How does an antibody grip a surface where greasy side chains lie among charged ones, and where helices already claim much of the backbone's hydrogen bonding? It has to cover the nonpolar parts without stranding polar groups away from water. That is the problem posed by this largely helical site on a bacterial antitoxin SocA-like Panacea domain-containing protein.

The target sequence is: MALSKYEYSMELLAAMACKTIAEQKKIPQIKAFDSFIKSKTANMLFDERTAFWCNGPDYIADEYNREMESRVR

The starting binder, an antibody Fv, is: VH: EVQLVQSGAEVKKPGASVKVSCKASGYTFTDFAIHWVRQAPGQGLEWIGGIYPINSFKFYRRKFQGRVTMTADTSTSTVYMELSSLRSEDTAVYYCARNSDDNYAFLYWGQGTLVTVSS VL: DVQVTQSPSSLSASVGDRVTITCRSSESTSESEEVELLSWYLHKPGKAPQLLIYEASNLASGVPDRFSGSGSGTDFTLTISSLQPEDFATYYCQQPQFLGVTFGQGTKVEIK

Structure prediction before any mutation:
């Protein structure tokens, strides 16, 4: 059964992406979320015009990681 | 200095709604979530929910889902909490609170807003 | 849903007594080997809560050193080494979760 848009709410996708980020960075999910929510990646996710919510949580986590890597430079 | 200043006391009838404001100053408003906590007479502290003002992302305790709405106005650095379908059990002092910088303890609190629900 | 239980619910003590309050959580905050994110508050009628301890054991700025915190996993303790008259209050522990916050039910400390 394909998941509906409601089952992949933006909150759920953010939570799942932050779980992936937290596991990768070995930090609590709450800390991963605090950094994520302030990112441009999160702004794309919560902007309905981007349709970014159609992507899976791993893709969202990858976009966040690319963004953070570019800030270091 | 960080300050959270809340709107004044409210008296409401059952079934009405109340909207409490929390004006923040002394820090970058969009850097931190604002949380709401209440205390009913003779009861402990009860977390209601929070909002990230940067993008208006909201999260509520399940008990309040459907009755609470939180909004943020970045132009005035103010968060609002609206609680609908009020009952006598909603009589409480309502506090807004902000996290400290790099931990999730509530270092900064508003002065509290008494909401009384009575016939 | 995380449950946070304090013990005792209330106690009476004399000035100078050592007071110990415990906080027990149904879920650990340290499953990922991270810092314990448990905090302790003092609350007096008519005033906003005051942070005492953050991250289980760190004393907040301006808080007297008779207050201390310890514990990890699901079990935490607040200790007041020598109770003072101004310590008459209700004490709360608080555990943050992902998109959530839970307070203990409170411990009322009464001065005899």

Residues are numbered sequentially along each chain, not by an antibody scheme. Every structure and every change in binding here is computed rather than measured. A script picks the swaps, and each mutant is built on and compared with the best design so far, called the reference.

Light-chain E34 only grazes target K26, and light-chain V101 has no lasting contact with the target. Is the light-chain E34->V/V101->T mutant a stronger or weaker binder than the reference? Neither: it is predicted to be about on par, and the reference stays. The new valine still grazes K26 and the threonine makes no contact, while heavy-chain N55 slips off target F46. The glutamate's charge seems to contribute little here.

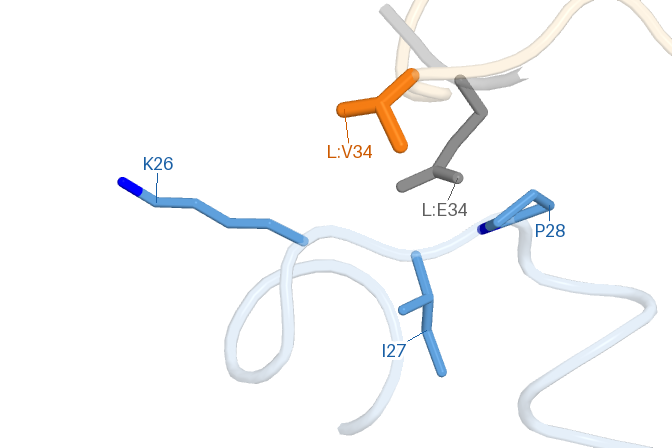
Light-chain E34->V beside target K26, I27 and P28, with the old side chain in gray, the new one in orange and target residues in blue. Dashes in these pictures mark polar contacts in a single prediction; the text goes by what most predictions agree on, which may be fewer bonds.

Heavy-chain F57 lies against target E11, F33, I37 and F46, whereas light-chain S32 has no regular partner. Is heavy-chain F57->M/light-chain S32->R an upgrade? No, it is predicted to be a severe downgrade. The complex cannot be modelled with confidence, so there are no new contacts to read. A flexible methionine may be a poor substitute for a flat ring on this patch, though the arginine could share the blame.

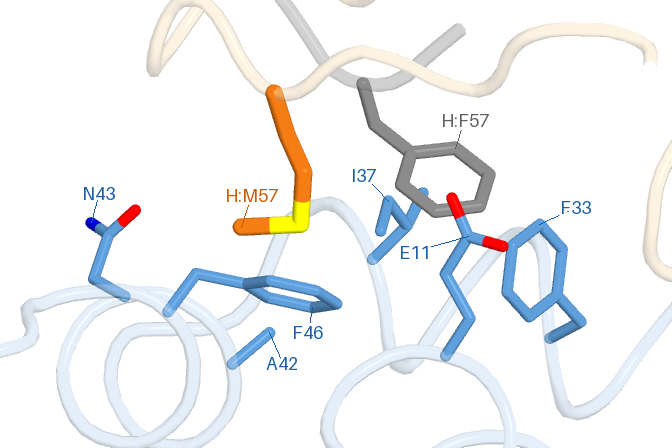
Heavy-chain F57->M with target E11, F33, I37 and F46.

Heavy-chain Y52 shares target F33 and I37 with heavy-chain F57. Would you say that heavy-chain Y52->W/F57->T makes a better or a worse binder? A far worse one, by prediction, again with no trustworthy placement on the target. Enlarging one ring while removing its neighbour plausibly spoils their joint fit, but the two effects cannot be separated.

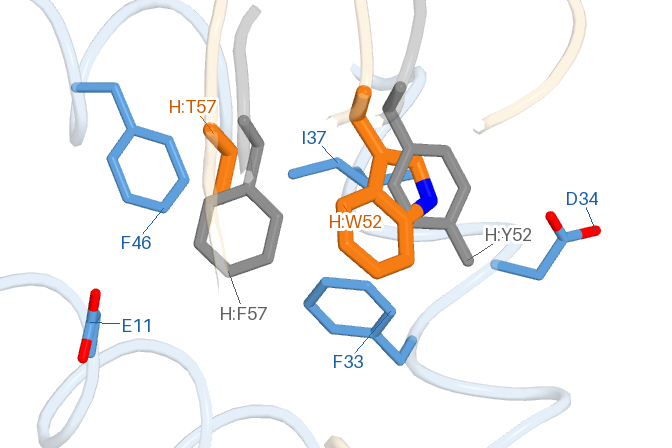
Heavy-chain Y52->W/F57->T with target E11, F33, D34, I37 and F46.

Heavy-chain N103 makes no consistent contact, and light-chain P96 just brushes target I30. True or false: heavy-chain N103->S/light-chain P96->Y costs some binding. False; predicted binding is retained, though without a gain the swaps are not kept. The serine stays unengaged, while the tyrosine and light-chain F98 both settle against I30. Added contact need not bring added benefit.

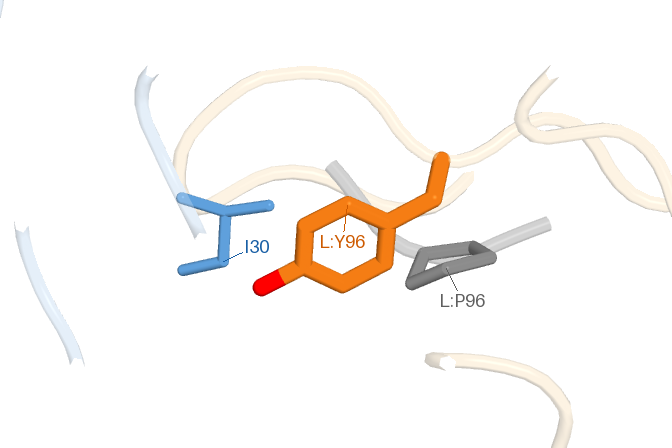
Light-chain P96->Y next to target I30.

Light-chain L99 rests on target F33, part of the patch under heavy-chain F57. How would you characterise the impact of heavy-chain F57->Y/light-chain L99->Y on the bound state? The modelled bound state is destabilised. Heavy-chain Y57 holds target F33 and I37 but loses E11 and F46, and light-chain Y99 leaves the target. Heavy-chain N55 also loses F46, although light-chain S32 gains a hydrogen bond to the backbone of target I27. Thinner coverage of the hydrophobic patch is a likely cause, and either swap could be responsible.

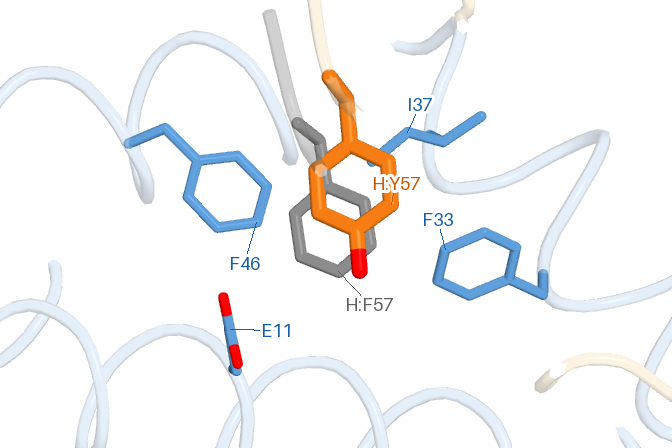
Heavy-chain F57->Y with target E11, F33, I37 and F46.

Heavy-chain Y104 lies along target I30, K31 and D34, and heavy-chain Y52 covers F33 and I37. Is the heavy-chain Y52->Q/Y104->F mutant stronger or weaker than the reference? Much weaker, in the prediction, and no reliable bound arrangement emerges. One swap removes a ring and the other a hydroxyl near charged target residues, and either loss might matter.

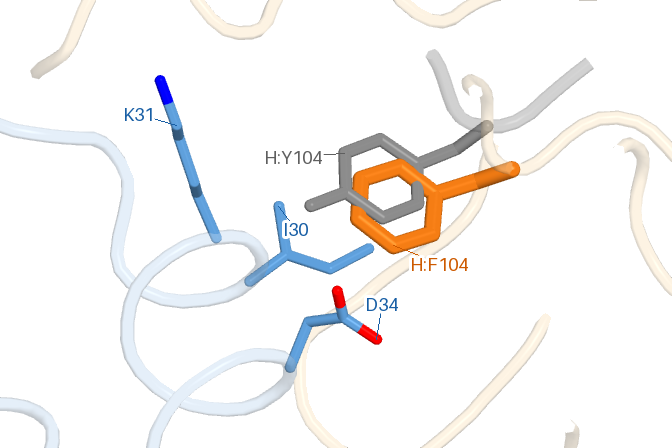
Heavy-chain Y104->F with target I30, K31 and D34.

Heavy-chain N55 hydrogen-bonds to the backbone of target I37 and touches I37 and F46, both also covered by heavy-chain F57. Is heavy-chain N55->R/F57->Y an upgrade? Yes, a predicted upgrade, and this mutant becomes the reference. The binder shifts on the target. The arginine keeps the old contacts, lies against target N43, and adds hydrogen bonds to N43 and the backbone of S39. The tyrosine touches target E11, F33 and F46 and bonds to the E11 backbone, while heavy-chain I54 picks up I37.

Arginine's long stem and hydrogen-donating tip probably suit a greasy patch with a polar rim. Notice that the same tyrosine appeared earlier in a losing pair: a paired result cannot judge one swap alone.

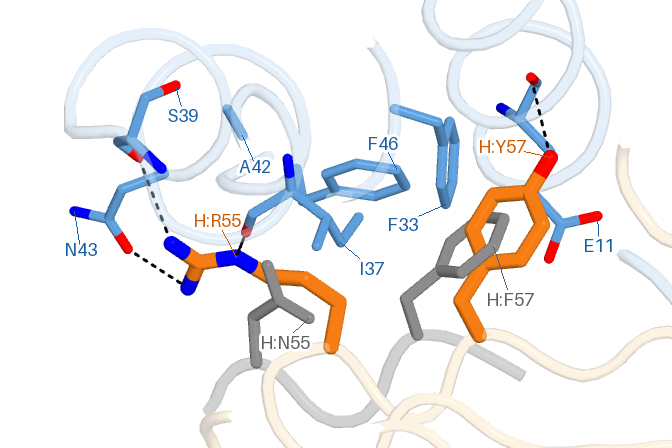
Heavy-chain N55->R/F57->Y with target E11, F33, I37, S39, N43 and F46.

Heavy-chain I54 now touches target I37 and K38, and light-chain F98 spans target A15, Q29 and F33. Could you assess whether heavy-chain I54->L/light-chain F98->Y gives a better or a worse binder? A worse binder is predicted. The leucine keeps only K38 and the tyrosine only Q29, although light-chain L99 gains target I30. Both swaps look conservative, yet both shed nonpolar contact, which probably explains the decline.

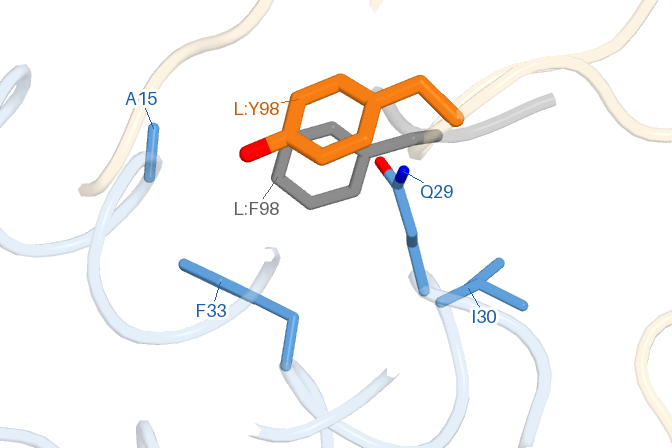
Light-chain F98->Y with target A15, Q29, I30 and F33.

Heavy-chain A105 has no stable contact with the target, and light-chain E34 merely skims target K26. True or false: heavy-chain A105->S/light-chain E34->G costs some binding. True, computed binding is lost. Neither new residue engages the target, and the contacts do not explain the result.

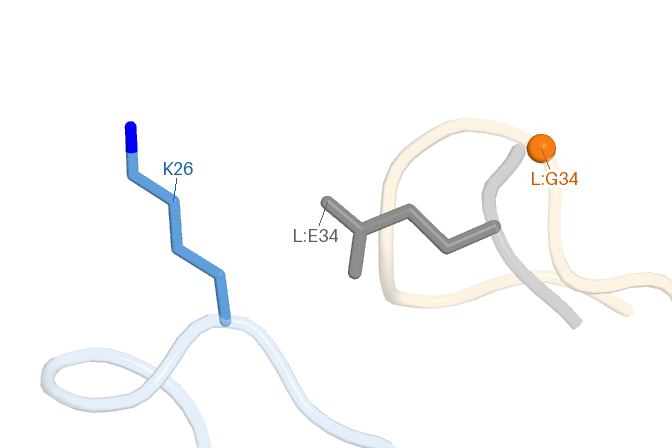
Light-chain E34->G near target K26.

Heavy-chain D31 uses its backbone to hydrogen-bond with target K38, and light-chain F98 still covers A15, Q29 and F33. What does heavy-chain D31->E/light-chain F98->S do to the bound state? It is predicted to destabilise it. The glutamate preserves the K38 bond. The serine trades the ring's packing for a hydrogen bond to target Q29 and a backbone-to-backbone bond with I30, while light-chain S32 and L99 reach target K26 and Q29 respectively. The new bonds probably cannot repay the lost ring, since polar groups must give up water to form them.

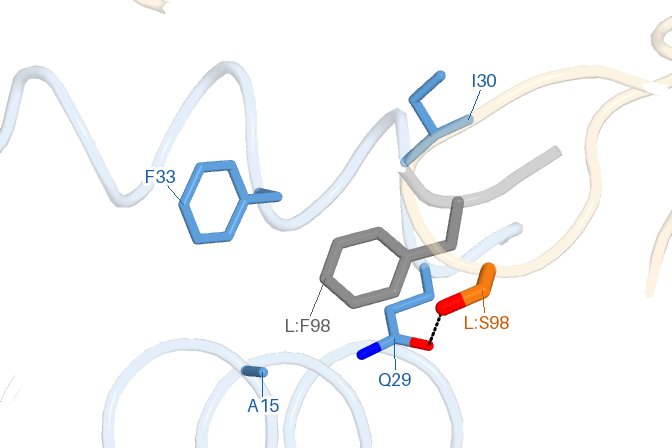
Light-chain F98->S with target A15, Q29, I30 and F33.

In the current reference, neither light-chain V35 nor light-chain P96 stays in touch with the target. Is the light-chain V35->I/P96->F mutant stronger or weaker? Stronger, by prediction, and both swaps carry forward. The isoleucine reaches target P28 and K31, the phenylalanine meets I30, and light-chain F98 gains I30 too. Extending the nonpolar footprint is the likely benefit, though neither swap can claim it alone.

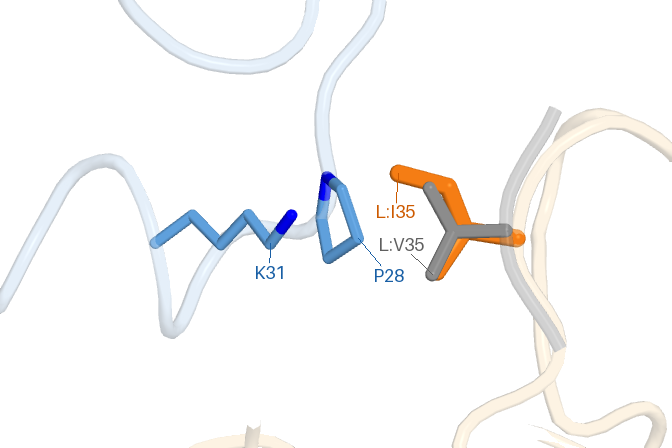
Light-chain V35->I with target P28 and K31.

Heavy-chain Y52 now contacts target F33, D34 and I37 and hydrogen-bonds to D34, while light-chain F96 sits on I30. Is heavy-chain Y52->F/light-chain F96->Y an upgrade? No, the prediction is more of a sidegrade, and the reference stands. Heavy-chain F52 retains only F33, and light-chain Y96 stays on I30. The hydroxyl at heavy-chain 52 therefore looks dispensable, unless the other swap masks its loss.

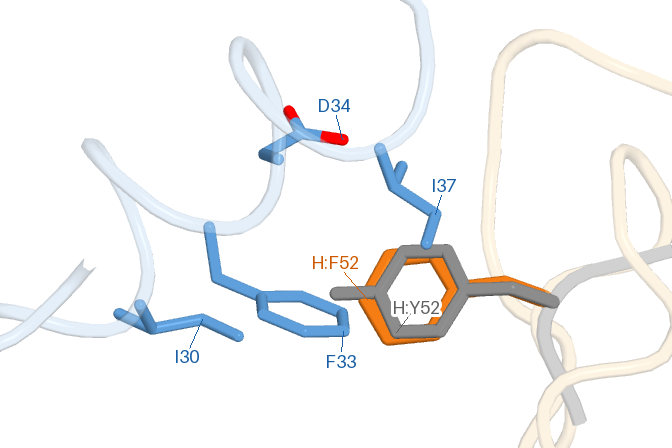
Heavy-chain Y52->F with target I30, F33, D34 and I37.

Heavy-chain R55 bonds to target I37, S39 and N43 and leans on F46, while light-chain F98 covers target A15, Q29, I30 and F33. Does heavy-chain R55->Y/light-chain F98->L make a better or a worse binder? A far worse one, as modelled. The leucine keeps the ring's partners. The tyrosine lies against target K38, S39, K40 and N43, with none of the arginine's hydrogen bonds. Heavy-chain I54 loses I37, and heavy-chain Y57 loses target E11, which light-chain L99 now touches. The disruption points toward the loss of arginine, although that swap is not isolated.

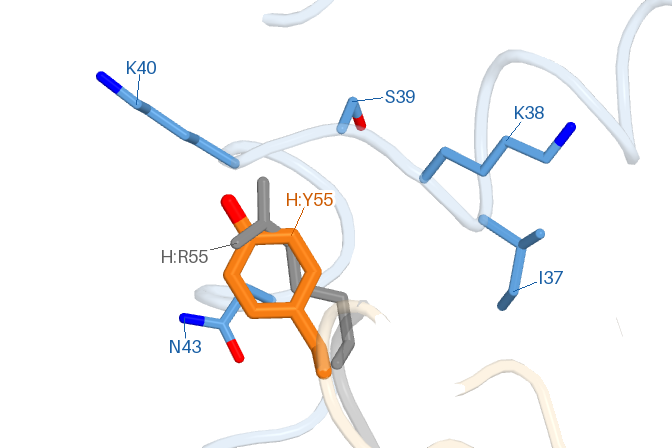
Heavy-chain R55->Y with target I37, K38, S39, K40 and N43, the old binder laid onto the new pose.

Recall that heavy-chain D31 offers its backbone to target K38, and that light-chain F98 includes I30 among its partners. True or false: heavy-chain D31->P/light-chain F98->Y costs some binding. False; binding is expected to hold about level, and the reference is unchanged. The proline presses against K38 in place of the hydrogen bond, and heavy-chain Y57 loses its bond to target E11. The new tyrosine gives up I30 but keeps A15, Q29 and F33. That fuller coverage may be why this mutant fares better than the earlier one carrying the same tyrosine.

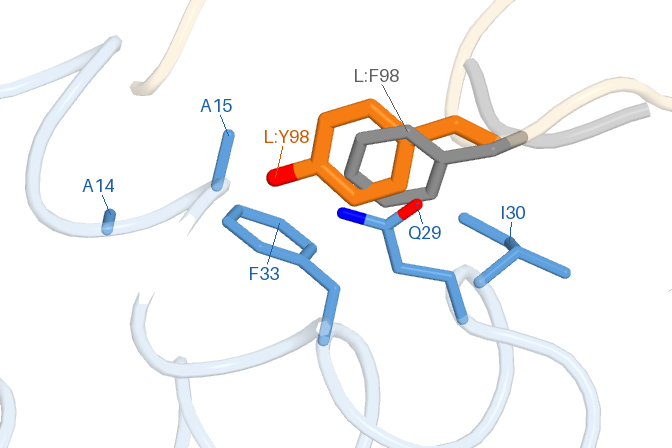
Light-chain F98->Y with target A14, A15, Q29, I30 and F33.

Heavy-chain Y52 and Y104 both hydrogen-bond to target D34, heavy-chain D31 bonds to K38, and light-chain I35 touches P28 and K31. How does heavy-chain D31->E/Y52->H/Y104->P with light-chain I35->L affect the bound state? It is heavily destabilised in the prediction, leaving no dependable structure to inspect. Replacing both tyrosines around D34 is a plausible cause, especially as proline also constrains the loop, but four simultaneous swaps allow no firm verdict.

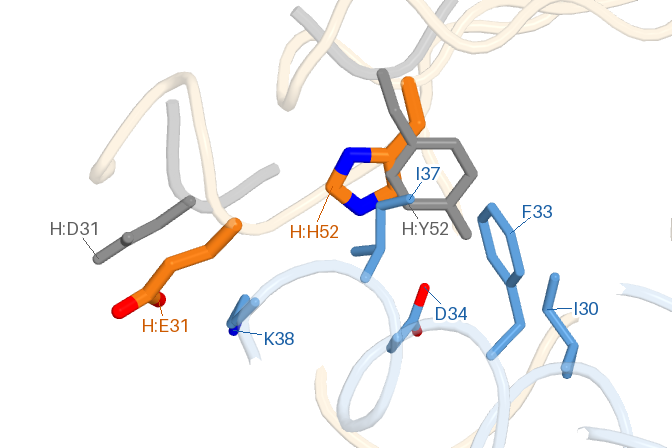
Heavy-chain D31->E/Y52->H with target I30, F33, D34, I37 and K38.

Heavy-chain I54, R55 and Y57 together cover the region around target I37 and F46, and light-chain I35 rests on P28 and K31. Is heavy-chain I54->D/R55->I/Y57->W with light-chain I35->E stronger or weaker than the reference? It is predicted to be far weaker. The aspartate disengages, the isoleucine touches only I37 and F46, and the tryptophan meets target E11, A14, F33 and F46. The hydrogen bonds from heavy-chain 55 and 57 vanish, and light-chain L99 loses F33. The glutamate keeps its position's contacts and adds a salt bridge to K31, apparently too little to offset those losses.

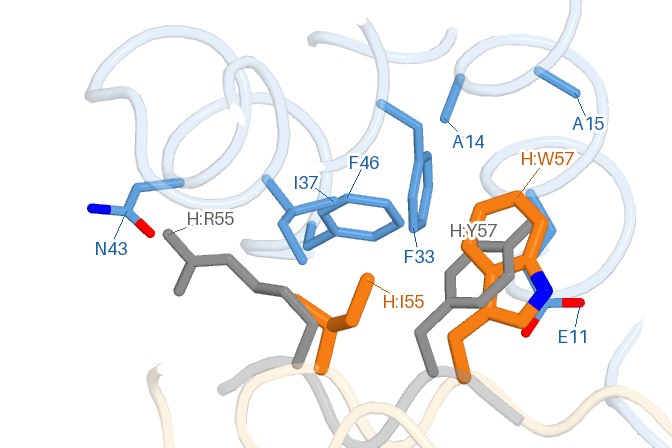
Heavy-chain R55->I/Y57->W with target E11, A14, F33, I37, N43 and F46.

Heavy-chain Y104 lies on target I30, K31 and D34 and bonds to D34, while light-chain F98 covers A15, Q29, I30 and F33. Is heavy-chain Y104->W/light-chain F98->W an upgrade? No, a steep predicted downgrade. Heavy-chain W104 keeps the packing but loses the hydrogen bond, and light-chain W98 exchanges I30 for target C18. Light-chain L99 gains I30, and heavy-chain Y57 loses its bond to E11. The missing tyrosine hydroxyl may matter, or the larger rings may fit less comfortably.

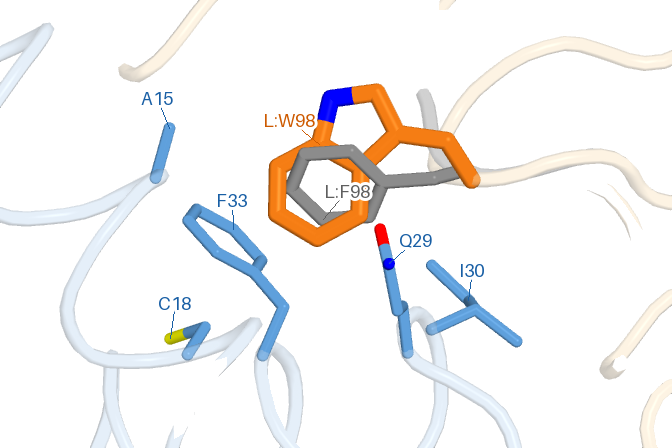
Light-chain F98->W with target A15, C18, Q29, I30 and F33.

Heavy-chain N99 and A105 and light-chain E34 and G100 all lack persistent target contacts in this reference. Would you expect heavy-chain N99->V/A105->G with light-chain E34->A/G100->T to give a better or a worse binder? A better binder is predicted, and it becomes the reference. Of the new residues only the alanine touches the target, at P28, and light-chain L99 adds target I30. That packing may help, or the other swaps may reshape the loops, so the credit belongs to the set.

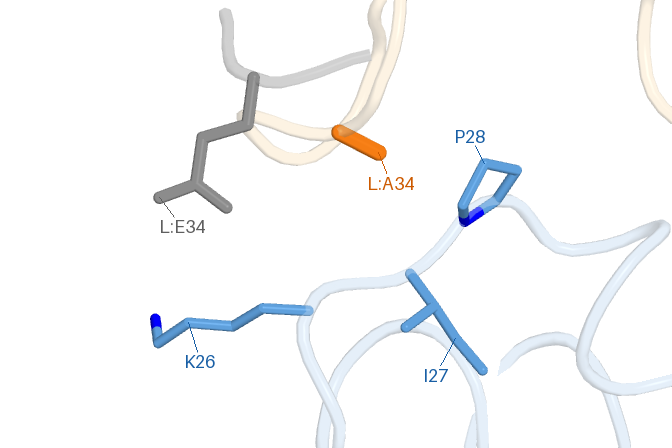
Light-chain E34->A with target K26, I27 and P28, the old binder laid onto the new pose.

This mutant is the best overall, with a confidently modelled interface and far better predicted binding than the start. It carries heavy-chain N55->R/F57->Y/N99->V/A105->G and light-chain E34->A/V35->I/P96->F/G100->T.

Its sequence is: VH: EVQLVQSGAEVKKPGASVKVSCKASGYTFTDFAIHWVRQAPGQGLEWIGGIYPIRSYKFYRRKFQGRVTMTADTSTSTVYMELSSLRSEDTAVYYCARVSDDNYGFLYWGQGTLVTVSS VL: DVQVTQSPSSLSASVGDRVTITCRSSESTSESEAIELLSWYLHKPGKAPQLLIYEASNLASGVPDRFSGSGSGTDFTLTISSLQPEDFATYYCQQFQFLTVTFGQGTKVEIK

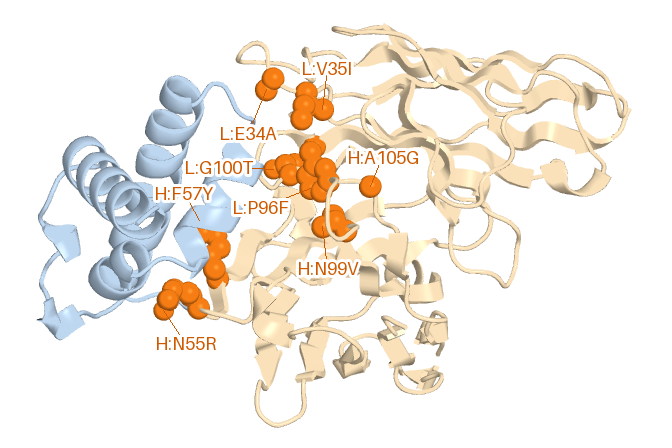
The whole final complex, with the target in pale blue, the binder in pale orange and side chains that differ from the start as orange spheres.

So what does this target want from a binder? The predictions favor nonpolar cover over target I30, F33, I37 and F46, with hydrogen bonds around the edges. On the heavy chain, that means tyrosine or phenylalanine at 52, isoleucine at 54, and arginine at 55 paired with tyrosine at 57, the arginine reaching target N43 and the I37 backbone. They also favor keeping heavy-chain Y104, which bonds to target D34: every mutant replacing it fares far worse, though always with other swaps present.

On the light chain, the predictions favor phenylalanine at 98, with tyrosine tolerated in one setting, leucine at 99 against target F33, and phenylalanine or tyrosine at 96 against I30. Light-chain A34 and I35 supply modest nonpolar side chains near target P28.

They weigh against mutants that strip the central rings, enlarge them to tryptophan, or trade nonpolar packing for a new polar contact. Because the swaps come in groups, these preferences are best supported in the combinations seen here.